The target was a type II toxin-antitoxin system RelE/ParE family toxin from Rhodobacterales.

Target sequence: MPHLRLTRAARTDLREIYAYTYVEWGEQQADSYLDGLEQAMDRVAKGSATIRPLQSKHPNMLKLKQGRHLIVLRETGDDQILVVRVLHERMDIDAHLGGQ

Starting nanobody, numbered sequentially along the chain: QVQLVESGGGLVQAGGSLRLSCAASGIPGEIPRVGWYRQAPGKERELVAGIRALIDITYYADSVKGRFTISRDNAKNTVYLQMNSLKPEDTAVYYCAARAFLGGLRWYWGQGTQVTVSS

Predicted starting complex, target first:
């Protein structure tokens, strides 16, 4: 089974999503939304998620929509999956993937 | 595979302090949740404190807020529970728990460590 890891940028994205959701909707909603994102990442790890190619300038990038966000990820070989970013669905993905 | 080993339990007088440790090994990927649960005789296992490890946010049961502190040392793969101002009602077996990405979210539990608070 592939091992899933997150970049520092992806962790920062999750923290910002949690903070925003907490301010707008409260702690219970922020917890539930983050739980959903974690469950989506688990489905990727066990091979049961519907992931799609990311149409970007970055090779080997894939995406998965969960709620209002895209989980951007890359397969790195040797049964490894790297979550690169977690971006709002309305964001310019190419602008946010510099240096990844 | 994944192993969680608790230490630091014991007998302490009310008002005292203990520090529990949980050493984790065999974890091949990210652990989104790690924390401490406890079970007193005749009661159900309950959350004490936890960490949302992907974003490093801590949370606590109401009964321990302000008295207990959860923390971790990523270099040692160890989670701590500092327990201050202990009360007899804190008497329980304390379990370290983790939820890992291992082809499905799975809960892993330590064997538990006894904490006894005498009045």
């Amino acid at each position: 089974m592939p091992h899933l890891r997150l970049t520092r940028a992806a962790r920062t994205d999750l923290r910002e999503i949690y903070a925003y959701t907490y301010v707008e909707w409260g702690e219970q909603q922020a917890d539930s939304y983050l739980d959903g994102l974690e469950q989506a990442m688990d489905r990727v790890a066990k091979g049961s998620a519907t992931i799609r190619p990311l149409q970007s300038k970055h090779p080997n990038m894939l995406k998965l929509k969960q709620g209002r966000h895209l989980i951007v990820l890359r397969e790195t070989g040797d049964d490894q999956i790297l979550v690169v970013r977690v971006l709002h669905e309305r964001m310019d993905i190419d602008a946010h993937l510099g240096g990844q | 595979q994944v192993q969680l080993v608790e230490s630091g339990g014991g007998l302490v007088q009310a008002g005292g302090s203990l520090r529990l440790s949980c050493a984790a090994s065999g974890i091949p990927g990210e652990i989104p949740r790690v924390g401490w649960y406890r079970q007193a005789p005749g009661k159900e296992r309950e959350l004490v404190a936890g960490i949302r490890a992907l974003i490093d946010i801590t949370y606590y049961a109401d009964s321990v807020k302000g008295r207990f502190t959860i923390s971790r040392d990523n270099a040692k793969n160890t989670v701590y529970l500092q327990m201050n101002s202990l009360k007899p009602e804190d008497t329980a077996v304390y379990y370290c728990a983790a939820r890992a990405f291992l082809g499905g979210l799975r809960w892993y539990w330590g064997q538990g460590t006894q904490v006894t608070v005498s009045s």

Every structure and every effect on binding described here was computed, and none was measured.

The first variant carried P28->T in CDR1 of the binder, where the proline had rested against target H3. Predicted binding was essentially flat against the starting design, which remained the incumbent. Threonine kept the H3 contact and added a backbone hydrogen bond to target R5, with no evident benefit.

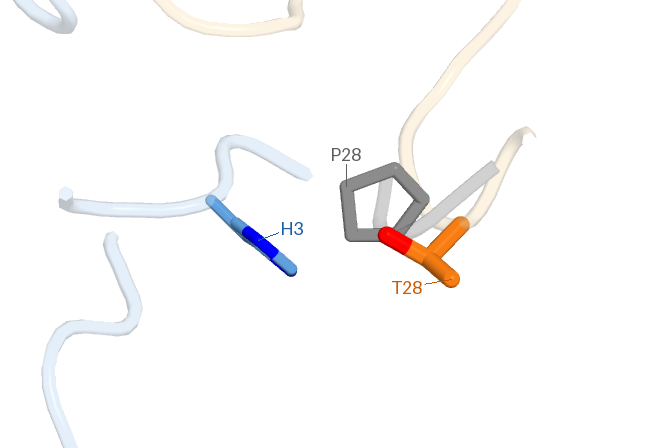
Binder replacement P28->T near target H3, with the old side chain in gray, the new one in orange and target residues in blue, as in all close-ups. Only one of the repeated predictions is pictured each time, with dashes for its possible hydrogen bonds; the text counts only contacts that most of the models share.

The next variant combined E30->V + P32->R + L54->W. Binder E30 had lain along target R5 and L6, hydrogen bonding to the L6 backbone and pairing with R11. Binder P32 had touched target E38, and L54, in CDR2, had nestled among L6, L14 and E38. The predicted change in binding was a large decrease. No reliable pose emerged, so the lost charge pair and the added bulk remained inseparable as possible causes.

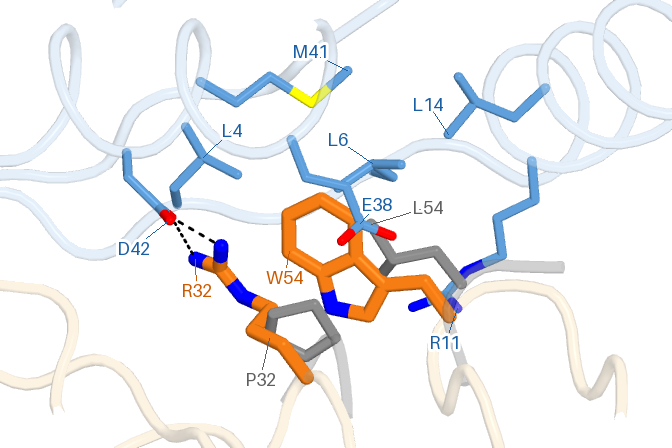
Binder L54->W and P32->R among target L6, L14, E38 and M41.

In D56->Q + F101->M + G104->F, binder D56 had only grazed target R15. In CDR3, F101 had packed against target L4, M41 and D42, and G104 had made a backbone hydrogen bond to D42. Binding was predicted to be weaker than the incumbent's. Glutamine still grazed R15, methionine traded L4 for E38, and the new phenylalanine touched M1 without the D42 bond. Either CDR3 change could have loosened the loop's hold.

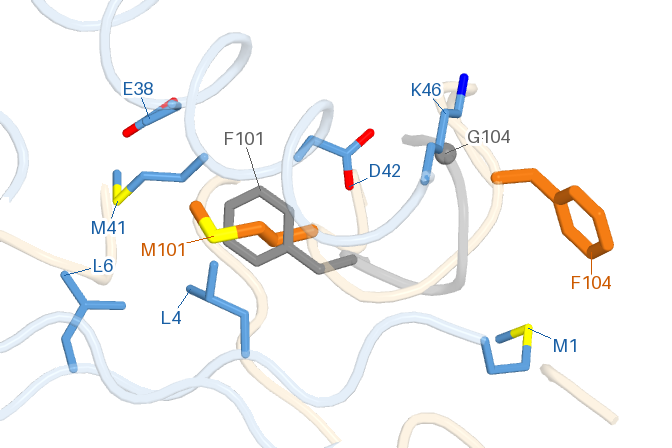
Binder F101->M and G104->F near target M1, L4, M41 and D42.

P28->T + P32->A replaced the binder prolines that had contacted target H3 and E38, respectively. The pair was predicted to stabilize the complex and became the incumbent. T28 made no persistent contact and A32 only brushed E38, while binder D56 and I57 gained contacts with target R15 and binder R99 paired with target D35. Because P28->T alone had been neutral, the gain probably required P32->A, alone or in combination. Removing that proline may have let CDR1 settle differently.

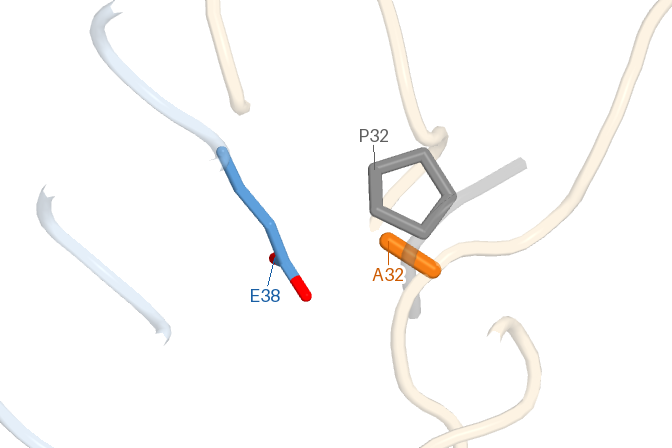
Binder P32->A beside target E38.

L102->V shortened a binder CDR3 side chain that had lain against target L4 and A45. Predicted binding rose above the incumbent's, and valine was carried forward. It had no lasting contact of its own, and the recent gains at target R15 and D35 disappeared. Binder E30, however, recovered packing on target R5 and L6 that the previous step had cost, and formed a backbone-to-backbone hydrogen bond with L4. The smaller residue may have let CDR1 approach the target's strand more closely.

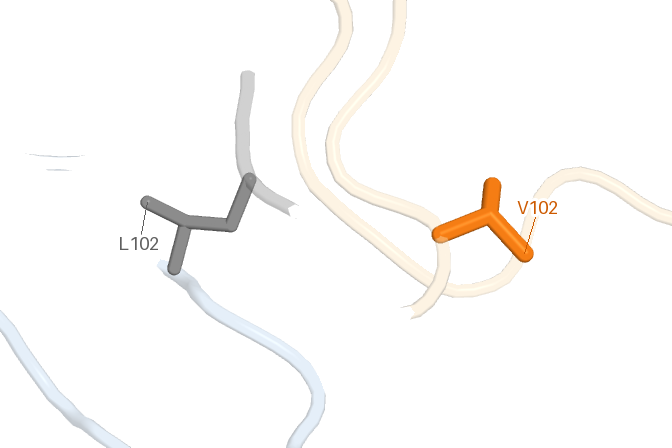
Binder L102->V, with the old binder laid onto the new pose and no target residue close enough to be drawn.

T28->D + I55->E introduced two acids. In the incumbent, binder T28 made a backbone hydrogen bond to target R5, and I55 in CDR2 packed among the helical residues L14, R15, Y18 and L34. The predicted change in binding was negligible, and the incumbent stood. Aspartate formed a salt bridge with R5 and a backbone bond to H3. Glutamate lost Y18 but kept the other partners, presumably through its methylene groups. A gain at one site may have offset a loss at the other.

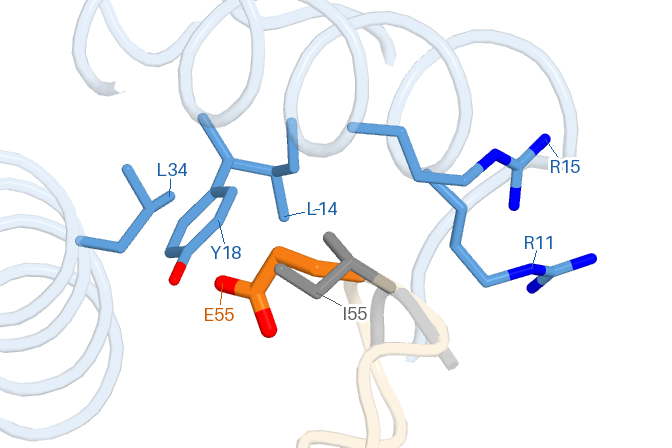
Binder I55->E among target L14, R15, Y18 and L34.

E30->Y replaced the binder glutamate that bonded to the backbone of target L4, packed on R5 and L6, and paired with R11. Binding was predicted to be greatly weakened relative to the incumbent. Tyrosine touched L4 and L6 but made neither the backbone bond nor the salt bridge, and binder F101 shifted from target L4 to A45. The site appeared to need an acid that could reach R11 while its main chain stayed against the strand.

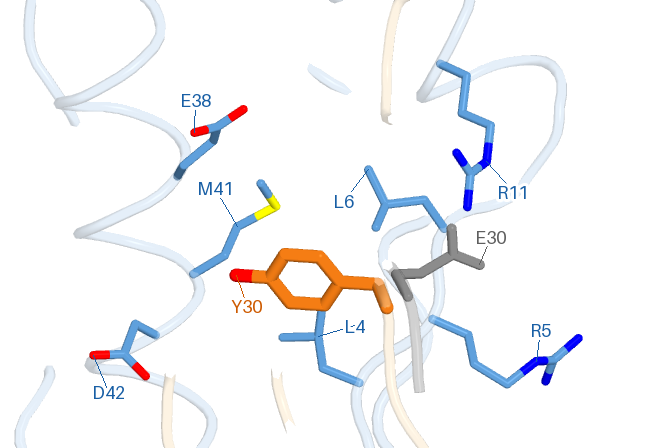
Binder E30->Y near target L4, R5, L6 and R11.

E30->W + I55->Y placed aromatic rings at both the binder's link to the strand and R11 and its contact with target L14, R15, Y18 and L34. The combination was predicted to destabilize the complex severely. It gave no trustworthy pose. Losing the glutamate might have sufficed, as E30->Y suggested, so little could be concluded about position 55.

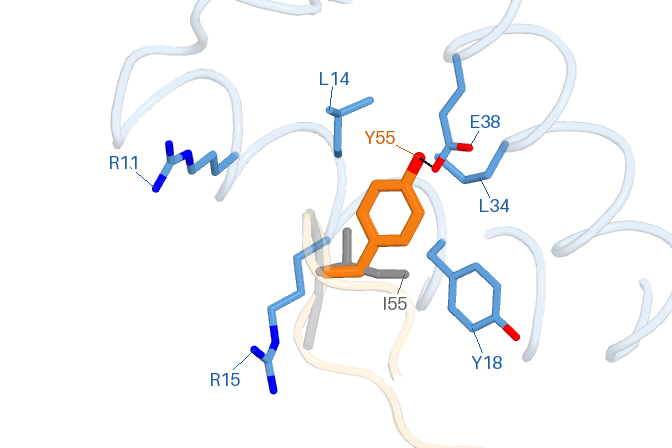
Binder I55->Y with target L14, R15, Y18, L34 and E38.

R52->S + L54->G + I55->L remodelled CDR2. Binder R52 had formed salt bridges with target D31, D35 and E38, bonded to the D31 backbone and touched L34. Binder L54 had packed on target L6, L14 and E38, with I55 on the adjoining helical patch. Predicted binding fell far below the incumbent's, and the complex could not be modelled with confidence. Serine cannot balance an acidic cluster and glycine offers no side chain to bury, so the loop plausibly lost both kinds of attraction.

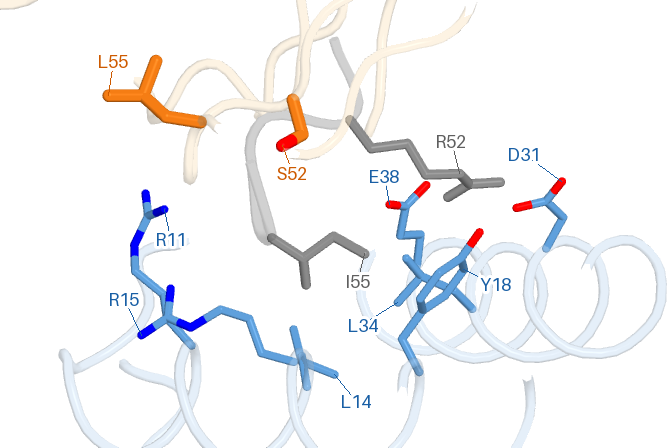
Binder I55->L and R52->S near target L14, Y18, D31, L34 and E38, with the two designs superimposed.

I55->G + L105->W removed the binder side chain lying on target L14, R15, Y18 and L34, and enlarged a CDR3 leucine that had packed on and made a backbone bond to target D42. The predicted change was a steep decrease in binding. Again no dependable pose was found. An emptied hydrophobic patch and a crowded CDR3 were both possible explanations.

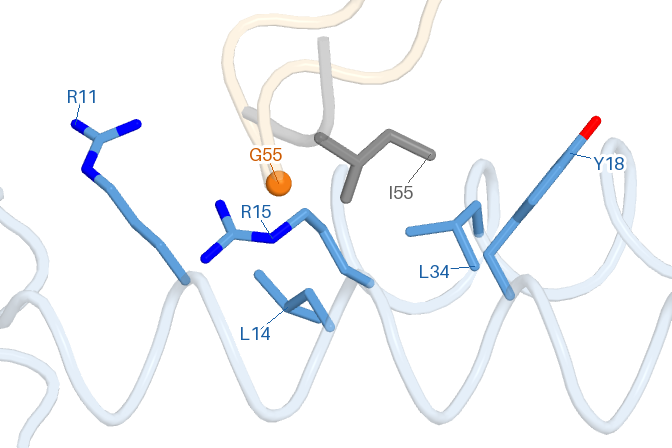
Binder I55->G facing target L14, R15, Y18 and L34.

I55->N altered that same binder contact with the helical patch on its own. Binding was predicted to be much weaker than the incumbent's. Asparagine retained target R15 and L34 but lost L14 and Y18, and binder R52 gave up its bonds to target D31 and E38. New salt bridges from binder R33 to target E38 and binder D56 to target R15 did not compensate. Unlike the longer glutamate, which had kept L14, a short polar side chain probably covered too little of the patch to seat CDR2.

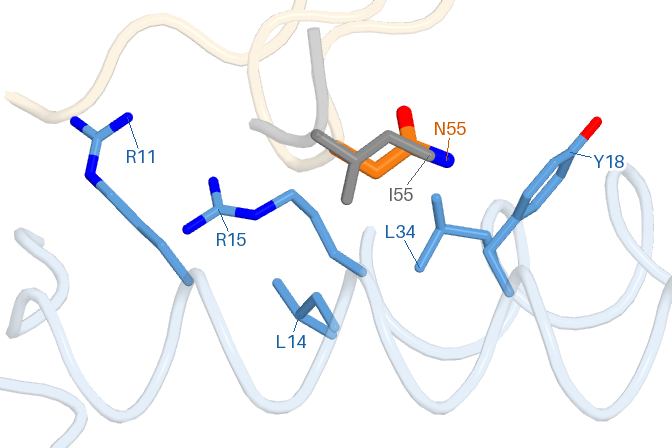
Binder I55->N among target L14, R15, Y18 and L34.

T28->V + L54->M + L105->I touched all three binder loops. T28 had made a backbone bond to target R5, L54 had packed on L6, L14 and E38, and L105 had both packed on and bonded to D42. The set was predicted to stabilize the complex and became the incumbent. Valine rested on target H3, methionine added M41 to the leucine's partners, and isoleucine lay against D42 and K46 without the backbone bond. Binder R33 and R99 paired with target E38 and D42, respectively, and binder F101 formed a backbone bond with target L4. Methionine's flexible reach plausibly filled the space between strand and helices better, although no replacement could be credited individually.

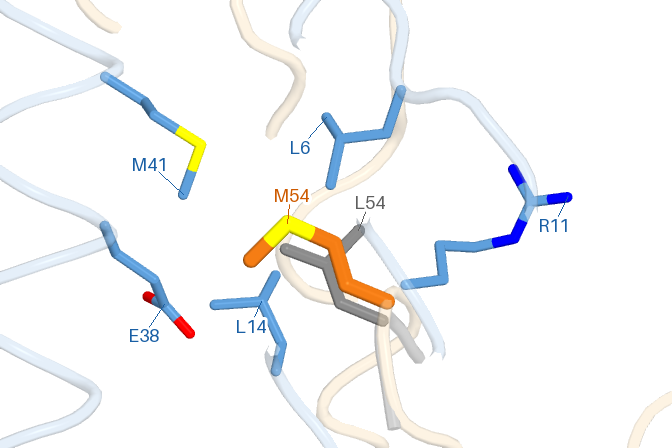
Binder L54->M with target L6, L14, E38 and M41.

R52->V + G103->E removed the binder arginine that engaged target D31, D35 and E38, along with a CDR3 glycine whose backbone bonded to that of target P2. Predicted binding dropped far below the incumbent's. The nanobody adopted a different pose, with valine against target Y18, A19 and Y22 and glutamate just brushing H3 and L4. The arginine's salt bridges had probably helped fix the orientation, though the added acid may also have contributed.

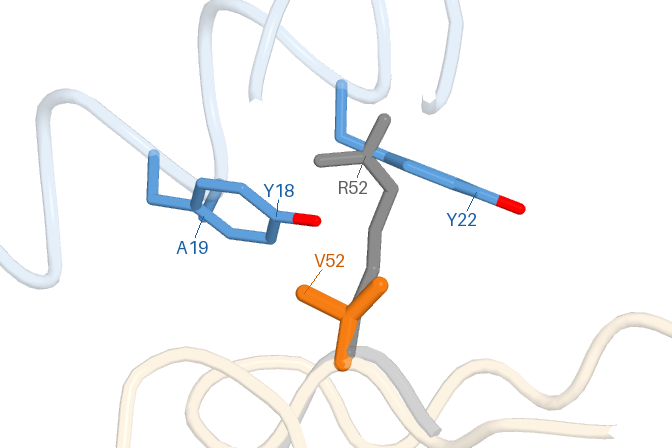
Binder R52->V near target Y18, A19 and Y22, with the old binder laid onto the new pose.

In I55->L + R99->Q + R106->P, binder I55 had covered the helical patch, R99 had paired with target D42, and R106 had made no sustained contact. The predicted change in binding was a large decrease. Leucine preserved all the isoleucine's partners, while glutamine and proline stayed clear of the target. This pointed tentatively to the lost salt bridge or to a proline-imposed change in the shape of CDR3.

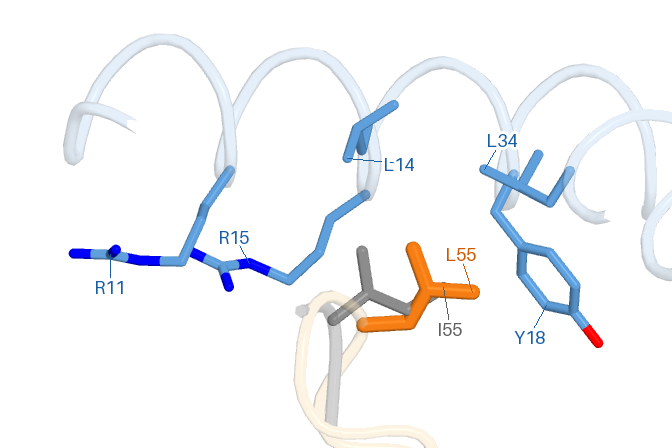
Binder I55->L among target L14, R15, Y18 and L34.

R99->L + G103->N changed the binder residues responsible for the salt bridge to target D42 and the backbone bond to P2. Binding was predicted to be substantially weakened relative to the incumbent. Leucine made no stable contact, asparagine lay on target M1 without the P2 bond, and binder V102 lost the contacts it had by then acquired with M1 and H3. The tip of CDR3 appeared to have shifted.

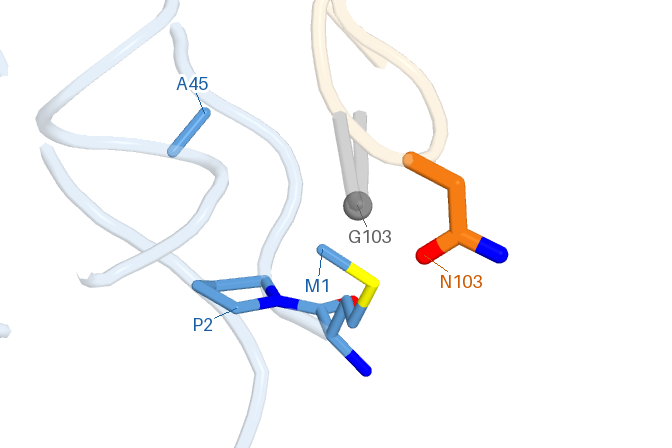
Binder G103->N near target M1, P2 and A45.

G103->N was then made alone, at the binder glycine bonded to target P2. It was predicted to leave the complex about as stable as before and was not retained. Asparagine kept the backbone bond and packed on P2 and K46. The preceding loss was therefore probably due to R99->L, alone or together with the asparagine. Binder R99 may have supported the loop as well as supplying a charge.

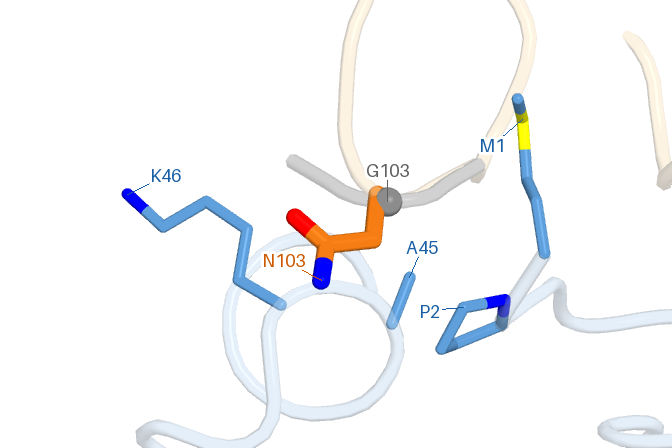
Binder G103->N with target M1, P2, A45 and K46.

I55->Y + F101->L + I105->F exchanged aliphatic and aromatic side chains. Binder I55 had occupied the helical patch, F101 had bonded to the target L4 backbone and packed on L4, E38, M41 and D42, and I105 had touched D42 and K46. Predicted binding was far lower than the incumbent's. Tyrosine lost Y18 but gained R11 and hydrogen bonds to R15 and E38. Leucine kept only E38, phenylalanine moved to D35 and Q39, and binder E30 lost its bonds to target L4 and L6. The binder seemed to have peeled away from the strand, a cost that the tyrosine's new contacts did not repay.

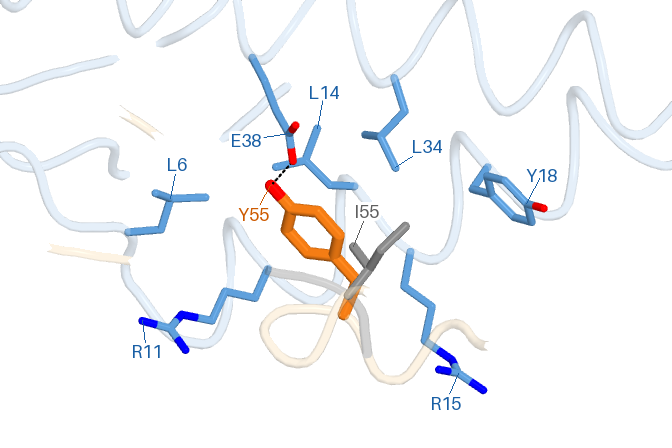
Binder I55->Y near target R11, L14, R15, Y18, L34 and E38.

I55->V + R99->P + F101->T reduced three binder residues, which had engaged the target's helical patch, D42, and the surface around L4 and M41, respectively. The predicted change was a pronounced decrease in binding. No credible pose was obtained. Diminished hydrophobic coverage, the missing charge and a constrained backbone could each have played a part.

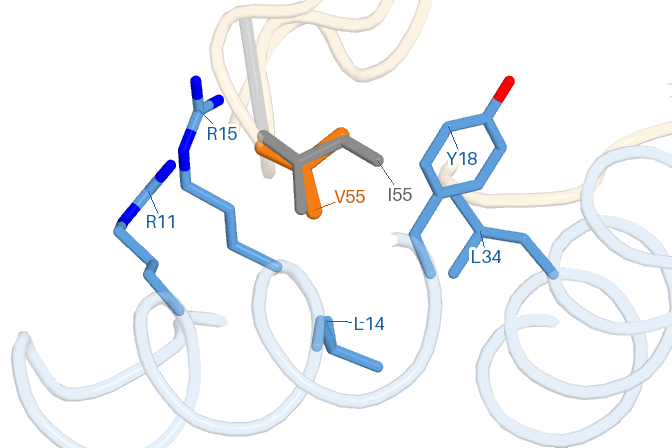
Binder I55->V facing target L14, R15, Y18 and L34.

A32->Y enlarged a binder CDR1 residue that had scarcely reached target E38. Binding was predicted to be essentially unchanged, and the incumbent was kept. Tyrosine packed on E38, and small contacts appeared elsewhere, including binder F101 on target L6. The position evidently had room for a ring, which suggested that the earlier gain from P32->A owed more to removing proline than to alanine's small size.

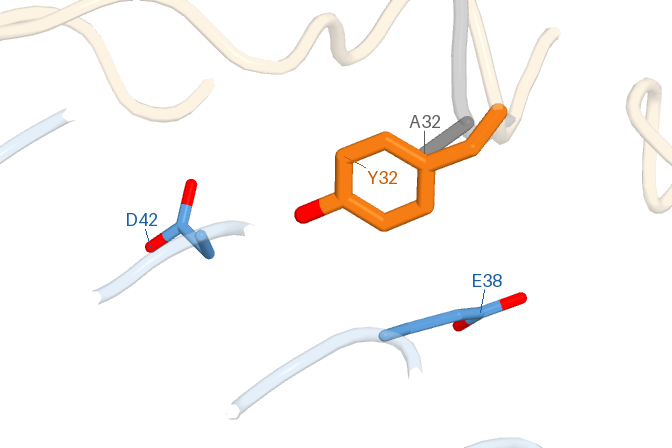
Binder A32->Y beside target E38 and D42.

The best design overall thus carried P28->V + P32->A + L54->M + L102->V + L105->I. Its interface was modelled with confidence, and it was predicted to bind far better than the starting nanobody.

Final sequence: QVQLVESGGGLVQAGGSLRLSCAASGIVGEIARVGWYRQAPGKERELVAGIRAMIDITYYADSVKGRFTISRDNAKNTVYLQMNSLKPEDTAVYYCAARAFVGGIRWYWGQGTQVTVSS

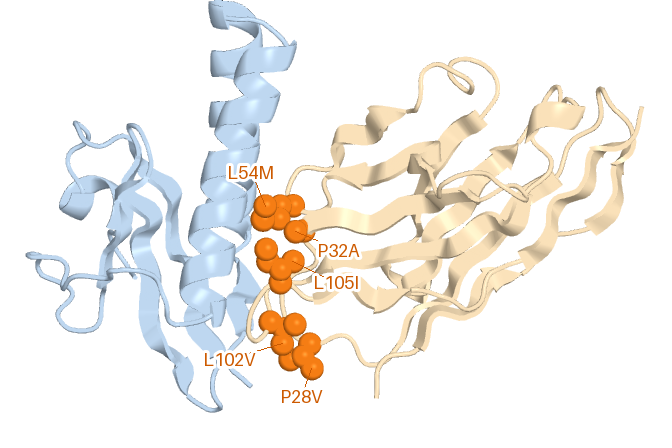
The final complex, with the target in pale blue, the binder in pale orange and the side chains that differ from the start as orange spheres.

Taken together, the predictions favored a binder that held the target's N-terminal strand and neighbouring helices at once. They favored glutamate at binder position 30, pairing with target R11, and backbone bonds from binder positions 30 and 101 to target L4 and from 103 to P2. The acidic face formed by target D31, D35, E38 and D42 was best met by arginines at binder positions 52 and 99, accompanied by R33, which was never varied. Hydrophobic coverage came from isoleucine at 55 on target L14, R15, Y18 and L34, methionine at 54 reaching from L6 to M41, and phenylalanine at 101 on L4 and M41. Compact branched residues suited 102 and 105, while 28 and 32 accepted varied side chains.

The clearest things to avoid were an aromatic ring in place of binder E30 and a short polar residue at 55. Removing R52 or R99, shrinking F101 and placing large rings at 54, 104 or 105 were also disfavored, although that evidence came only from combined replacements. Additional contacts did not by themselves improve predicted binding, and they did not make up for losing these central interactions.